# Reading substitutions in a minibinder against a VanW family protein

The target is a VanW family protein from Cyanophyceae, possibly a single domain of it. The site is mainly a helical stretch near the start of the chain, where hydrophobic side chains lie among positively charged ones.

Target sequence: MKNLLPPRLRLYIKICLRKLIDTVTGRSARFVSYSKHRVERGASFNPQIVMTQPIYINEFSANKIYNLKLATQQIENLTIQPGQIFSFWHLVGNPNQSRGYVIGRTLVQNELKASYGGGLCQLSGLLYLLALKAGLSVLERTAHSQDIYTEQTRFAPLGSDATVVYGYKDLRLQNNLPFSICFRFQVQDQAITAMLCAAEPVLEYKIEFIHQPLPDGVRVDTLRYELNNLFFQEVTTTIYKIQSVPQKQELQPADS

Starting 64-residue minibinder: EPSPEAAADLRKLLEALPERERFFREVLDLLSPERRETFLAIREEYKRTGRVTPEAVRFFEELR

Backbone model:
Amino acid sequence: MKNLLPPRLRLYIKICLRKLIDTVTGRSARFVSYSKHRVERGASFNPQIVMTQPIYINEFSANKIYNLKLATQQIENLTIQPGQIFSFWHLVGNPNQSRGYVIGRTLVQNELKASYGGGLCQLSGLLYLLALKAGLSVLERTAHSQDIYTEQTRFAPLGSDATVVYGYKDLRLQNNLPFSICFRFQVQDQAITAMLCAAEPVLEYKIEFIHQPLPDGVRVDTLRYELNNLFFQEVTTTIYKIQSVPQKQELQPADS
Amino acid sequence: EPSPEAAADLRKLLEALPERERFFREVLDLLSPERRETFLAIREEYKRTGRVTPEAVRFFEELR
């Protein structure tokens, strides 16, 4: 029997449990947090890996851009020291109306949904792909259960997505490099650029997404190796189910 | 198959509960009576044996 608690109470319980688990496991002690000093230090770093993805125009793209600007401001220039953990939600916080977020669109189970903070999954997917290219450790990442993009709406390789749902799904990255890094962004009308920045050169890995068809979906193996090295590391495997046939006029690309 | 990471997290939580019992009791009060009873049984089994079962880990994965 499912829990029938009000959604806000269920969310509060999830957040409290996650905080407790993070505390007792020692993870919360390593979370990067704001401080004025760390922001100033991060601003002096130089871009080492730069990625740009399109933001396709639709009825919600203006709101998506607004939400992306709010979220990137919470992440930008924050120094992540060796061993520290970047947690998407720990920095961004609840993307609700009271914090200024607007309604964006999310595709859930082939249905169009509207929620405050909609569109932030493009940012988390971009950060995940940056982390892969920089060789960072990925402590938590959740893929979409289905491939939700067409050729005309796809802005990143299948396999590079990272779903974030406040209280339920986080993106967590650990800086395993021997020097500090930070993220920097440019959010424009039709594109978002993310930069991984450091004072030291960052070795950029080549990331390949290998597709294997399955009877009911696609298996995607994520491989990582140095640009001049033929040996690879298998990072993860993601299974995407085949989308059920969408109802006409209801299925549009979602930003999550 | 329950994940090894979830099992490790549950073990750490169960070991920390005596020091955080008041906070956790507030969370338990918000759960259904059935889920509360199940988690308390898991805690008692852990206190008695030092073990968490695959069933306990699956419950924890659904809870978190």

All structures and outcomes here come from computation, and none has been measured in an experiment. Each design is made from the best one so far, called the baseline, and compared with it.

## 1. F24L and L30R

In the binder's second helix, Phe24 only grazes target Leu17 and Leu20, while Leu30 rests against target Leu9, Tyr12 and Ile13. Is F24L with L30R a gain, a loss or neutral for predicted binding?

Result: A large loss, so the baseline stays. The binder can no longer be placed reliably. A charged arginine in a hydrophobic patch is the likelier cause, although F24L may contribute.

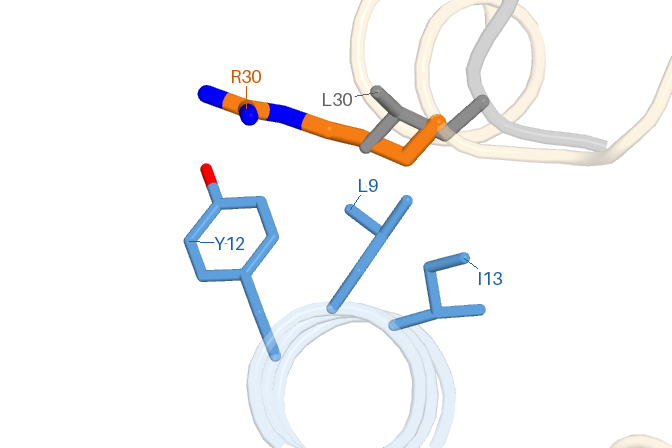
L30R beside target Leu9, Tyr12 and Ile13, with the old side chain in gray, the new one in orange and target residues in blue. Throughout, dashed lines are the polar contacts of just the one model drawn; the text counts only contacts that most of the models share.

## 2. V27F

Binder Val27, also in the second helix, touches target Leu17. How would you describe the impact of V27F on predicted binding?

Result: Positive, most likely, and this design becomes the baseline. Phe27 reaches target Cys16 as well as Leu17, and binder Leu13 picks up target Val24. Binder Arg20, Phe23 and Leu30 lose target Leu20, Cys16 and Leu9, respectively. The ring probably fills space that valine leaves empty.

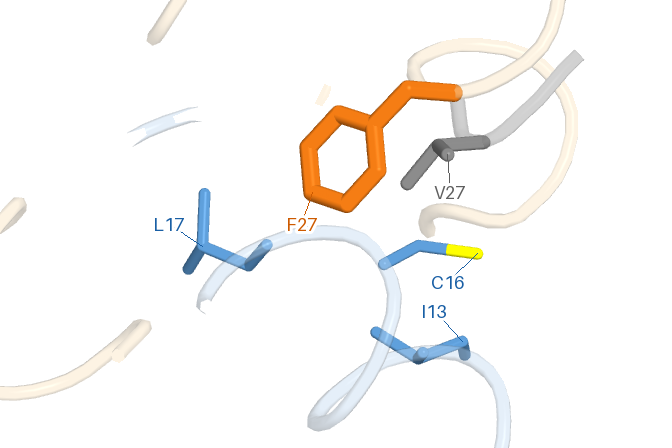
V27F with target Ile13, Cys16 and Leu17.

## 3. L13I

Leu13, in the binder's first helix, lies against target Leu20 and Val24. How should L13I rank against the baseline in predicted binding?

Result: Far below the baseline, which is kept. No dependable arrangement of the complex emerges. Isoleucine matches leucine in size but branches next to the backbone, so shape seems to matter here as well as hydrophobicity.

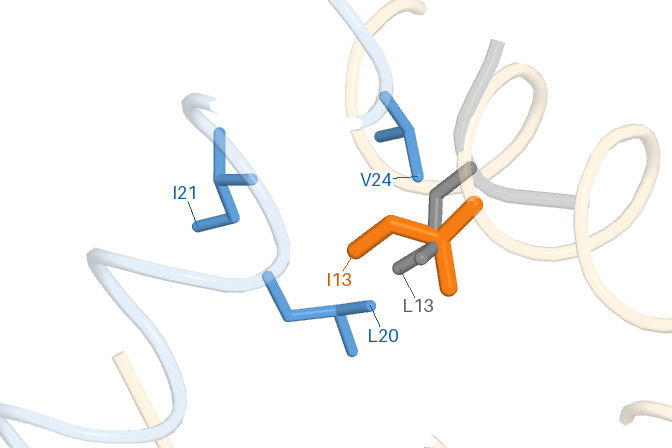
L13I with target Leu20, Ile21 and Val24.

## 4. S32P and F60Y

Binder Ser32, in the loop after the second helix, has no lasting target contact. Phe60, in the fourth helix, meets target Ile21. Is S32P with F60Y harmful or helpful?

Result: Helpful, according to the prediction, and both enter the baseline. Pro32 meets target Leu5, and Tyr60 covers target Leu17 and Ile21. Binder Leu13 gains target Ile21 and binder Leu31 gains target Ile13, while binder Arg64 leaves target Leu17. Proline may stiffen the loop and tyrosine may broaden the packing, but neither can be credited alone.

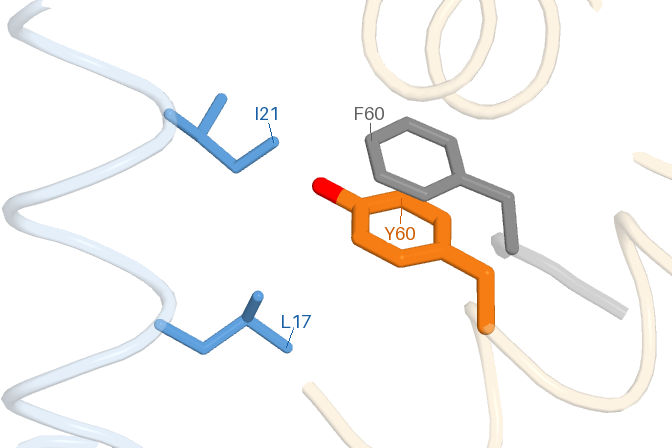
F60Y with target Leu17 and Ile21.

## 5. F27L and R35W

Binder Phe27 now spans target Ile13, Cys16 and Leu17. Arg35, in the third helix, just brushes target Lys2. Would you expect F27L with R35W to destabilise the complex?

Result: Yes, the modelled complex is likely destabilised, and the baseline stays. Leu27 keeps only target Ile13, while Trp35 meets target Met1. Binder Phe23 gains target Cys16, but binder Leu13 loses target Ile21 and Tyr60 loses target Leu17. Thinner coverage at position 27 is a plausible cause, though R35W could share the blame.

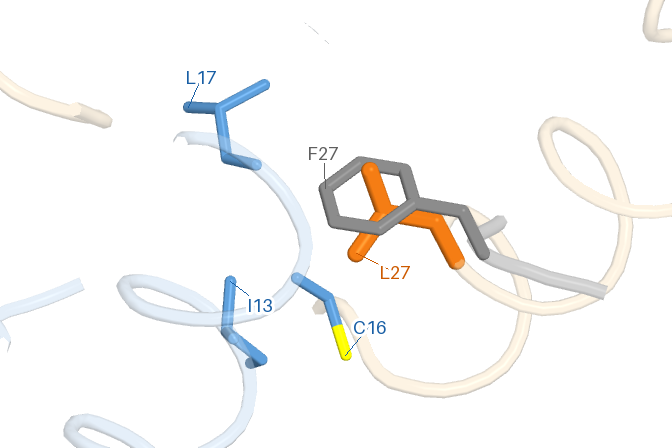
F27L with target Ile13, Cys16 and Leu17.

## 6. A16I

Ala16, in the binder's first helix, sets its methyl group against target Val24. Would you label A16I a gain, a loss or neutral for predicted binding?

Result: A large loss, so alanine is kept. Ile16 still touches Val24, but the binder shifts. Its Asp9 loses target Ile21 and its Leu13 loses target Leu20 and Ile21, while new contacts include binder Glu5 with target Leu139. The bulkier side chain probably cannot fit without displacing the helix.

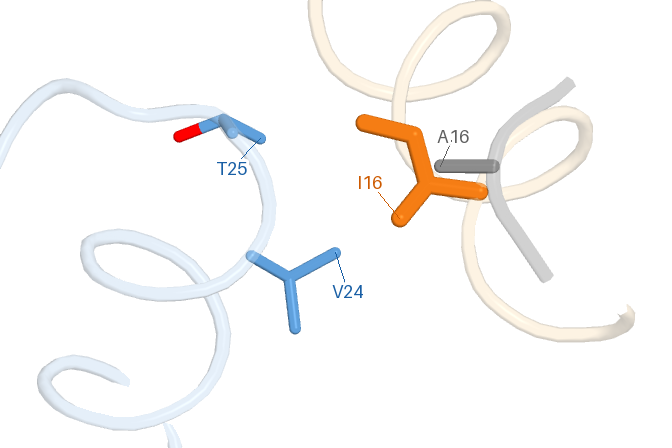
A16I with target Val24 and Thr25, the old binder overlaid on the new pose.

## 7. D9Y

Binder Asp9, in the first helix, touches target Ile21 and forms a salt bridge with target Arg27. What impact should D9Y have on predicted binding?

Result: Strongly negative, most likely, and the baseline is unchanged. The binder's placement becomes uncertain. Tyrosine removes the negative charge and adds a large ring, either of which could upset the fit beside Arg27.

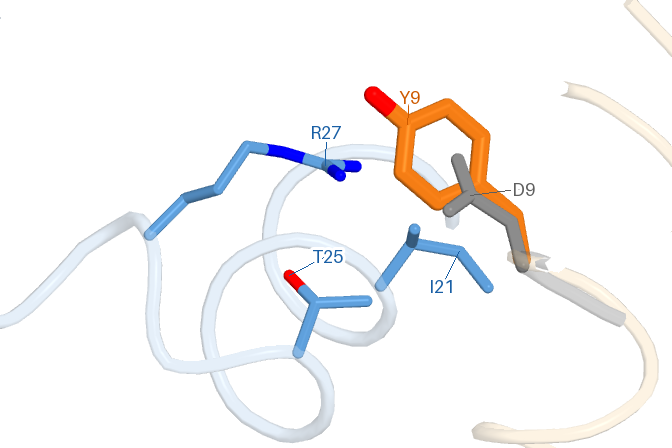
D9Y overlaid on the earlier pose, with target Ile21, Thr25 and Arg27.

## 8. D9L and L13F

Binder Asp9 pairs with target Arg27, and one turn along, Leu13 contacts target Leu20 and Ile21. Where should D9L with L13F rank against the baseline in predicted binding?

Result: Far below it, and neither is kept. The prediction settles on no reliable complex. Leucine cannot form the salt bridge and phenylalanine may crowd its neighbours, but this design cannot separate the two effects.

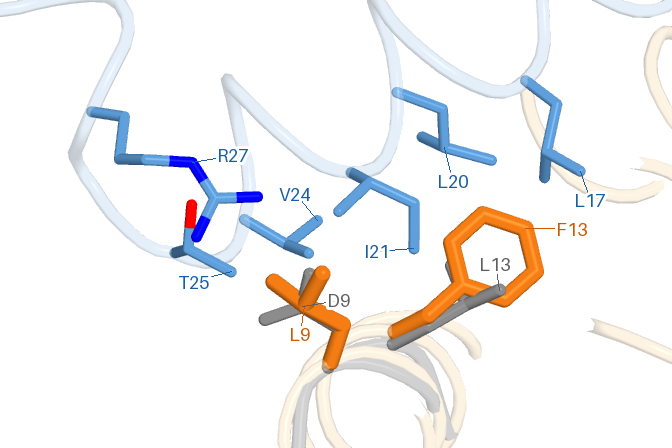
D9L and L13F overlaid on the earlier pose, with target Leu20, Ile21, Val24 and Arg27.

## 9. K12W

Lys12, in the binder's first helix, lies against target Thr25. Is K12W harmful or helpful?

Result: Very harmful, by the prediction, so lysine stays. The binder finds no well-defined position. A rigid indole may not fit where a flexible lysine does, though there are no trustworthy new contacts to confirm this.

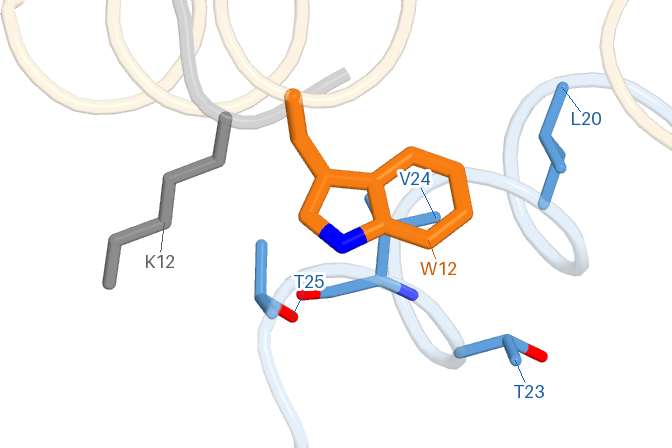
K12W overlaid on the earlier pose, with target Leu20, Thr23, Val24 and Thr25.

## 10. L31R

Binder Leu31, in the loop after the second helix, touches target Ile13. Would you expect L31R to destabilise the complex?

Result: Yes, the complex is predicted to be much less stable, and the baseline stands. How the two proteins meet is now unclear. Arginine probably makes a poor partner for Ile13, and nearby target Arg10 may repel it.

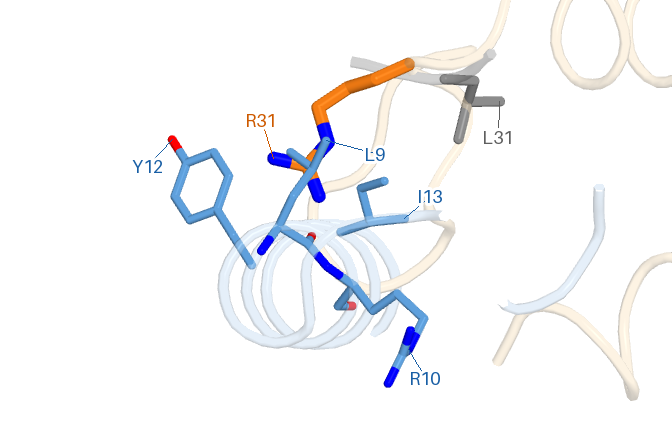
L31R overlaid on the earlier pose, with target Leu9, Arg10, Tyr12 and Ile13.

## 11. F23Q

Phe23, in the binder's second helix, leans on target Leu20. Is F23Q a gain, a loss or neutral for predicted binding?

Result: A gain, and F23Q joins the baseline. Gln23 still touches Leu20, so the contacts do not explain the improvement. Perhaps the position is partly exposed to water and suits a polar tip.

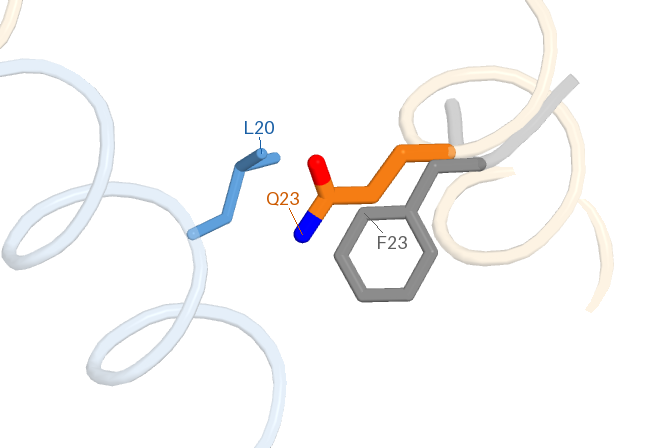
F23Q with target Leu20.

## 12. R64Y

Arg64, at the binder's C-terminus, makes a backbone hydrogen bond to target Lys14. How would you describe the impact of R64Y on predicted binding?

Result: Strongly negative, most likely, so arginine remains. Tyr64 keeps that bond, touches target Arg18 and Ile21, and hydrogen-bonds to target Arg27 and Arg172. However, binder Leu31 loses target Ile13 and binder Tyr60 loses target Leu17. The new contacts may come at the expense of more valuable hydrophobic packing.

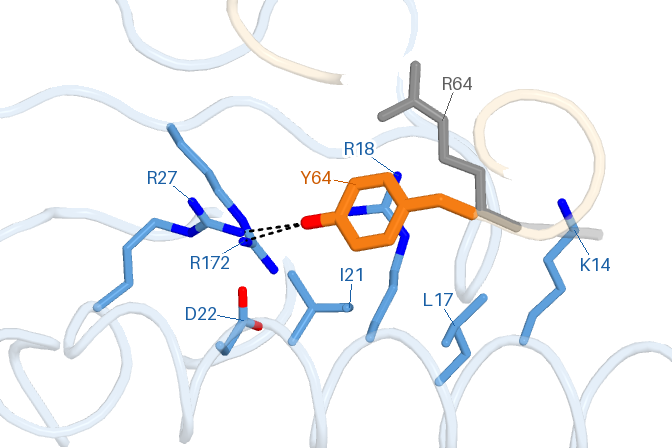
R64Y with target Lys14, Arg18, Ile21, Arg27 and Arg172.

## 13. L13V and F24Y

Binder Leu13 nestles among target Leu20, Ile21 and Val24, while binder Phe24 only skims target Leu20. How should L13V with F24Y rank against the baseline in predicted binding?

Result: Far below it, and both are dropped. Val13 hardly reaches leucine's partners, Tyr24 remains marginal, and binder Phe27 loses target Ile13. The shorter side chain at position 13 is the likelier cause, and it branches as the isoleucine of design 3 does, but F24Y is not ruled out.

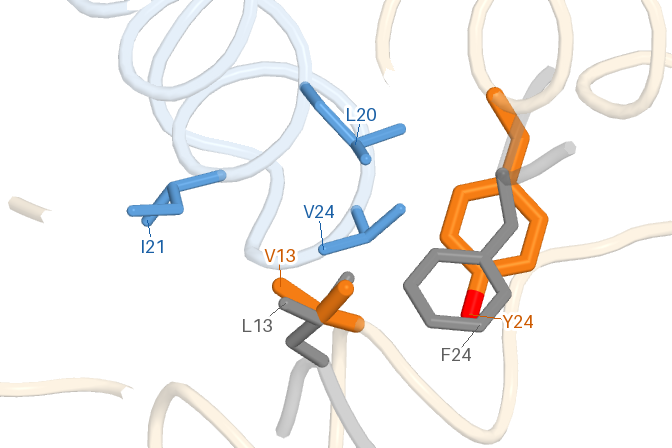
L13V and F24Y with target Leu20, Ile21 and Val24.

## 14. P32V

The binder's loop residue Pro32 sits against target Leu5. Is P32V harmful or helpful?

Result: Neither, apparently. Predicted binding is about the same, and the baseline keeps proline. Val32 also meets Leu5, which suggests that a small nonpolar side chain suffices without proline's ring.

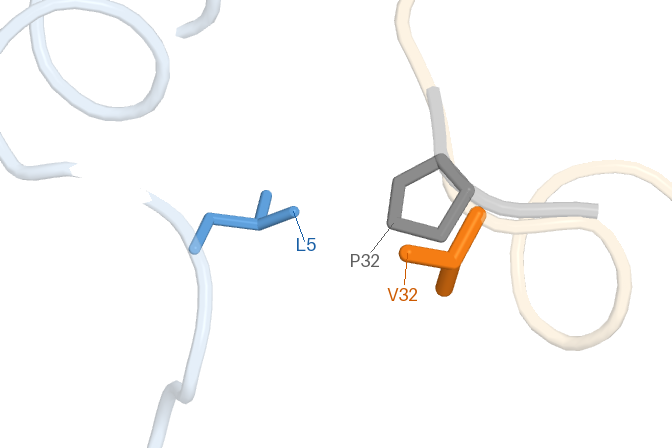
P32V with target Leu5.

## 15. F27M

The ring of binder Phe27 covers target Ile13, Cys16 and Leu17. Would you expect F27M to destabilise the complex?

Result: Yes, the modelled complex is likely much less stable, so phenylalanine stays. Met27 makes only faint contact with Leu17. Binder Leu30 loses target Cys16, although binder Arg20 gains target Leu20. As with valine and leucine here, hydrophobicity alone seems unable to replace a broad, flat ring.

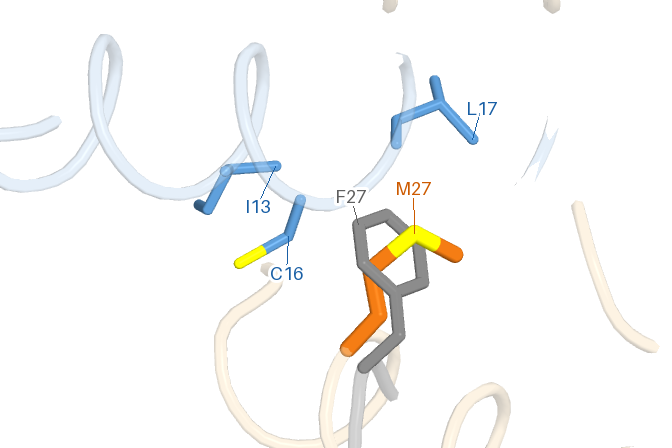
F27M with target Ile13, Cys16 and Leu17.

## 16. R20L and R35H

Binder Arg20, in the loop after the first helix, grazes target Thr23 and Val24. Binder Arg35 lightly touches target Lys2 and Asn3. Would you label R20L with R35H a gain, a loss or neutral for predicted binding?

Result: Neutral, and the baseline is retained. Binder Leu20 just brushes Val24, and His35 has no consistent partner. Target Leu20 gains contact with binder Phe27 and loses it with binder Leu13. Both substituted positions seem peripheral, though opposing effects could cancel.

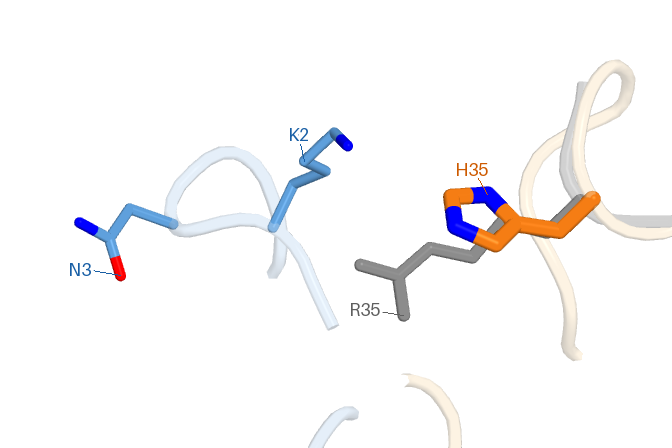
R35H with target Lys2 and Asn3.

## 17. Q23R and L31M

Binder Gln23 touches target Leu20, and binder Leu31 touches target Ile13. What impact should Q23R with L31M have on predicted binding?

Result: Strongly negative, most likely, and neither is carried forward. The binder shifts, with Arg23 moving to target Val24 and Met31 left without a regular partner. Binder Phe27 trades target Ile13 for Ile21, and binder Asp9 and Leu13 lose target Ile21 and Leu20, respectively. Added positive charge near a basic helix, a loosened loop contact, or both may be responsible.

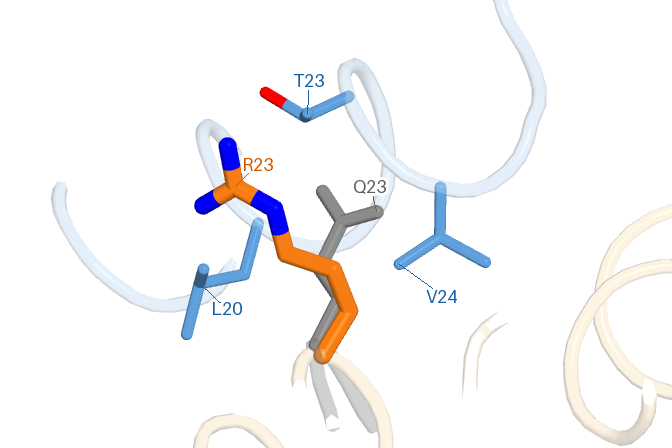
Q23R with target Leu20, Thr23 and Val24, the old binder overlaid on the new pose.

## 18. D9E

Binder Asp9 rests on target Ile21 while pairing with target Arg27. Where should D9E rank against the baseline in predicted binding?

Result: Far below it, so aspartate stays. Glu9 keeps both the Ile21 contact and the salt bridge, leaving the drop unexplained by contacts. Its extra methylene may strain the geometry. With tyrosine and leucine also in losing designs, short length may matter alongside charge.

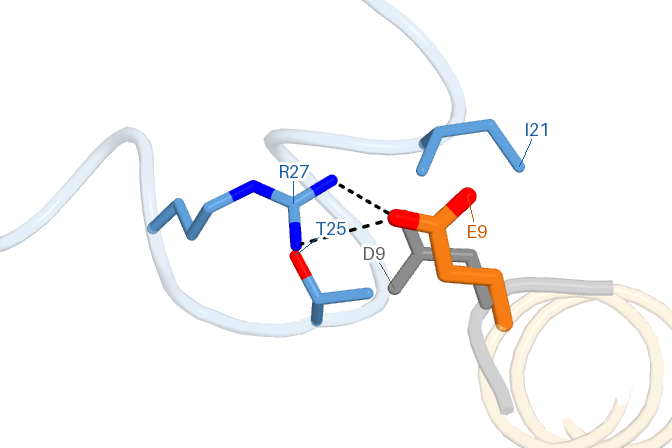
D9E with target Ile21, Thr25 and Arg27.

## What this target wants from a binder

The best overall is design 11, which carries F23Q, V27F, S32P and F60Y. Its predicted binding is far better than the start's, and its interface is modelled with confidence.

Final sequence: EPSPEAAADLRKLLEALPERERQFREFLDLLPPERRETFLAIREEYKRTGRVTPEAVRFYEELR

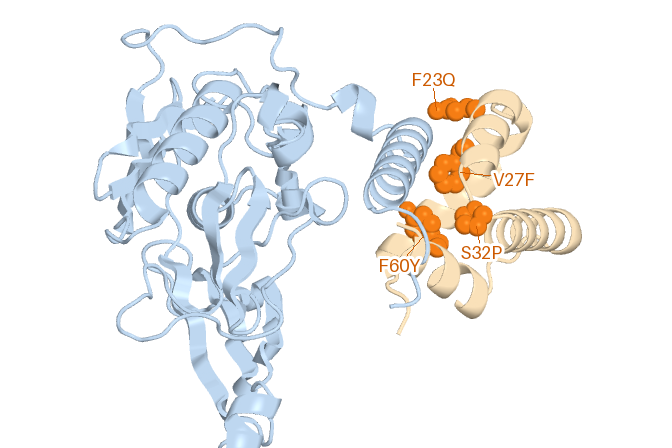
The whole final complex, with the target in pale blue, the binder in pale orange and side chains that differ from the start as orange spheres.

The predictions favor a close fit along the target helix's hydrophobic face. On the binder's first helix, that means aspartate at 9 opposite target Arg27, lysine at 12 beside target Thr25, leucine at 13 among target Leu20, Ile21 and Val24, and a small alanine at 16.

Further along the binder, they favor phenylalanine at 27 over target Ile13, Cys16 and Leu17, with leucines at 30 and 31 around target Ile13. Glutamine is preferred to phenylalanine at 23, and proline or valine serves at 32. Tyrosine at 60 covers target Leu17 and Ile21, though its benefit is seen only together with S32P. Binder Leu63 and Arg64 make backbone hydrogen bonds to target Lys14, while binder positions 20 and 35 appear more tolerant.

The predictions disfavor bulk at binder positions 12 and 16, tyrosine at 64, arginine in the hydrophobic patch around 30 and 31, and loss of the ring at 27. They also argue against assuming that a conservative substitution is safe, since L13I and D9E each bring a large predicted loss.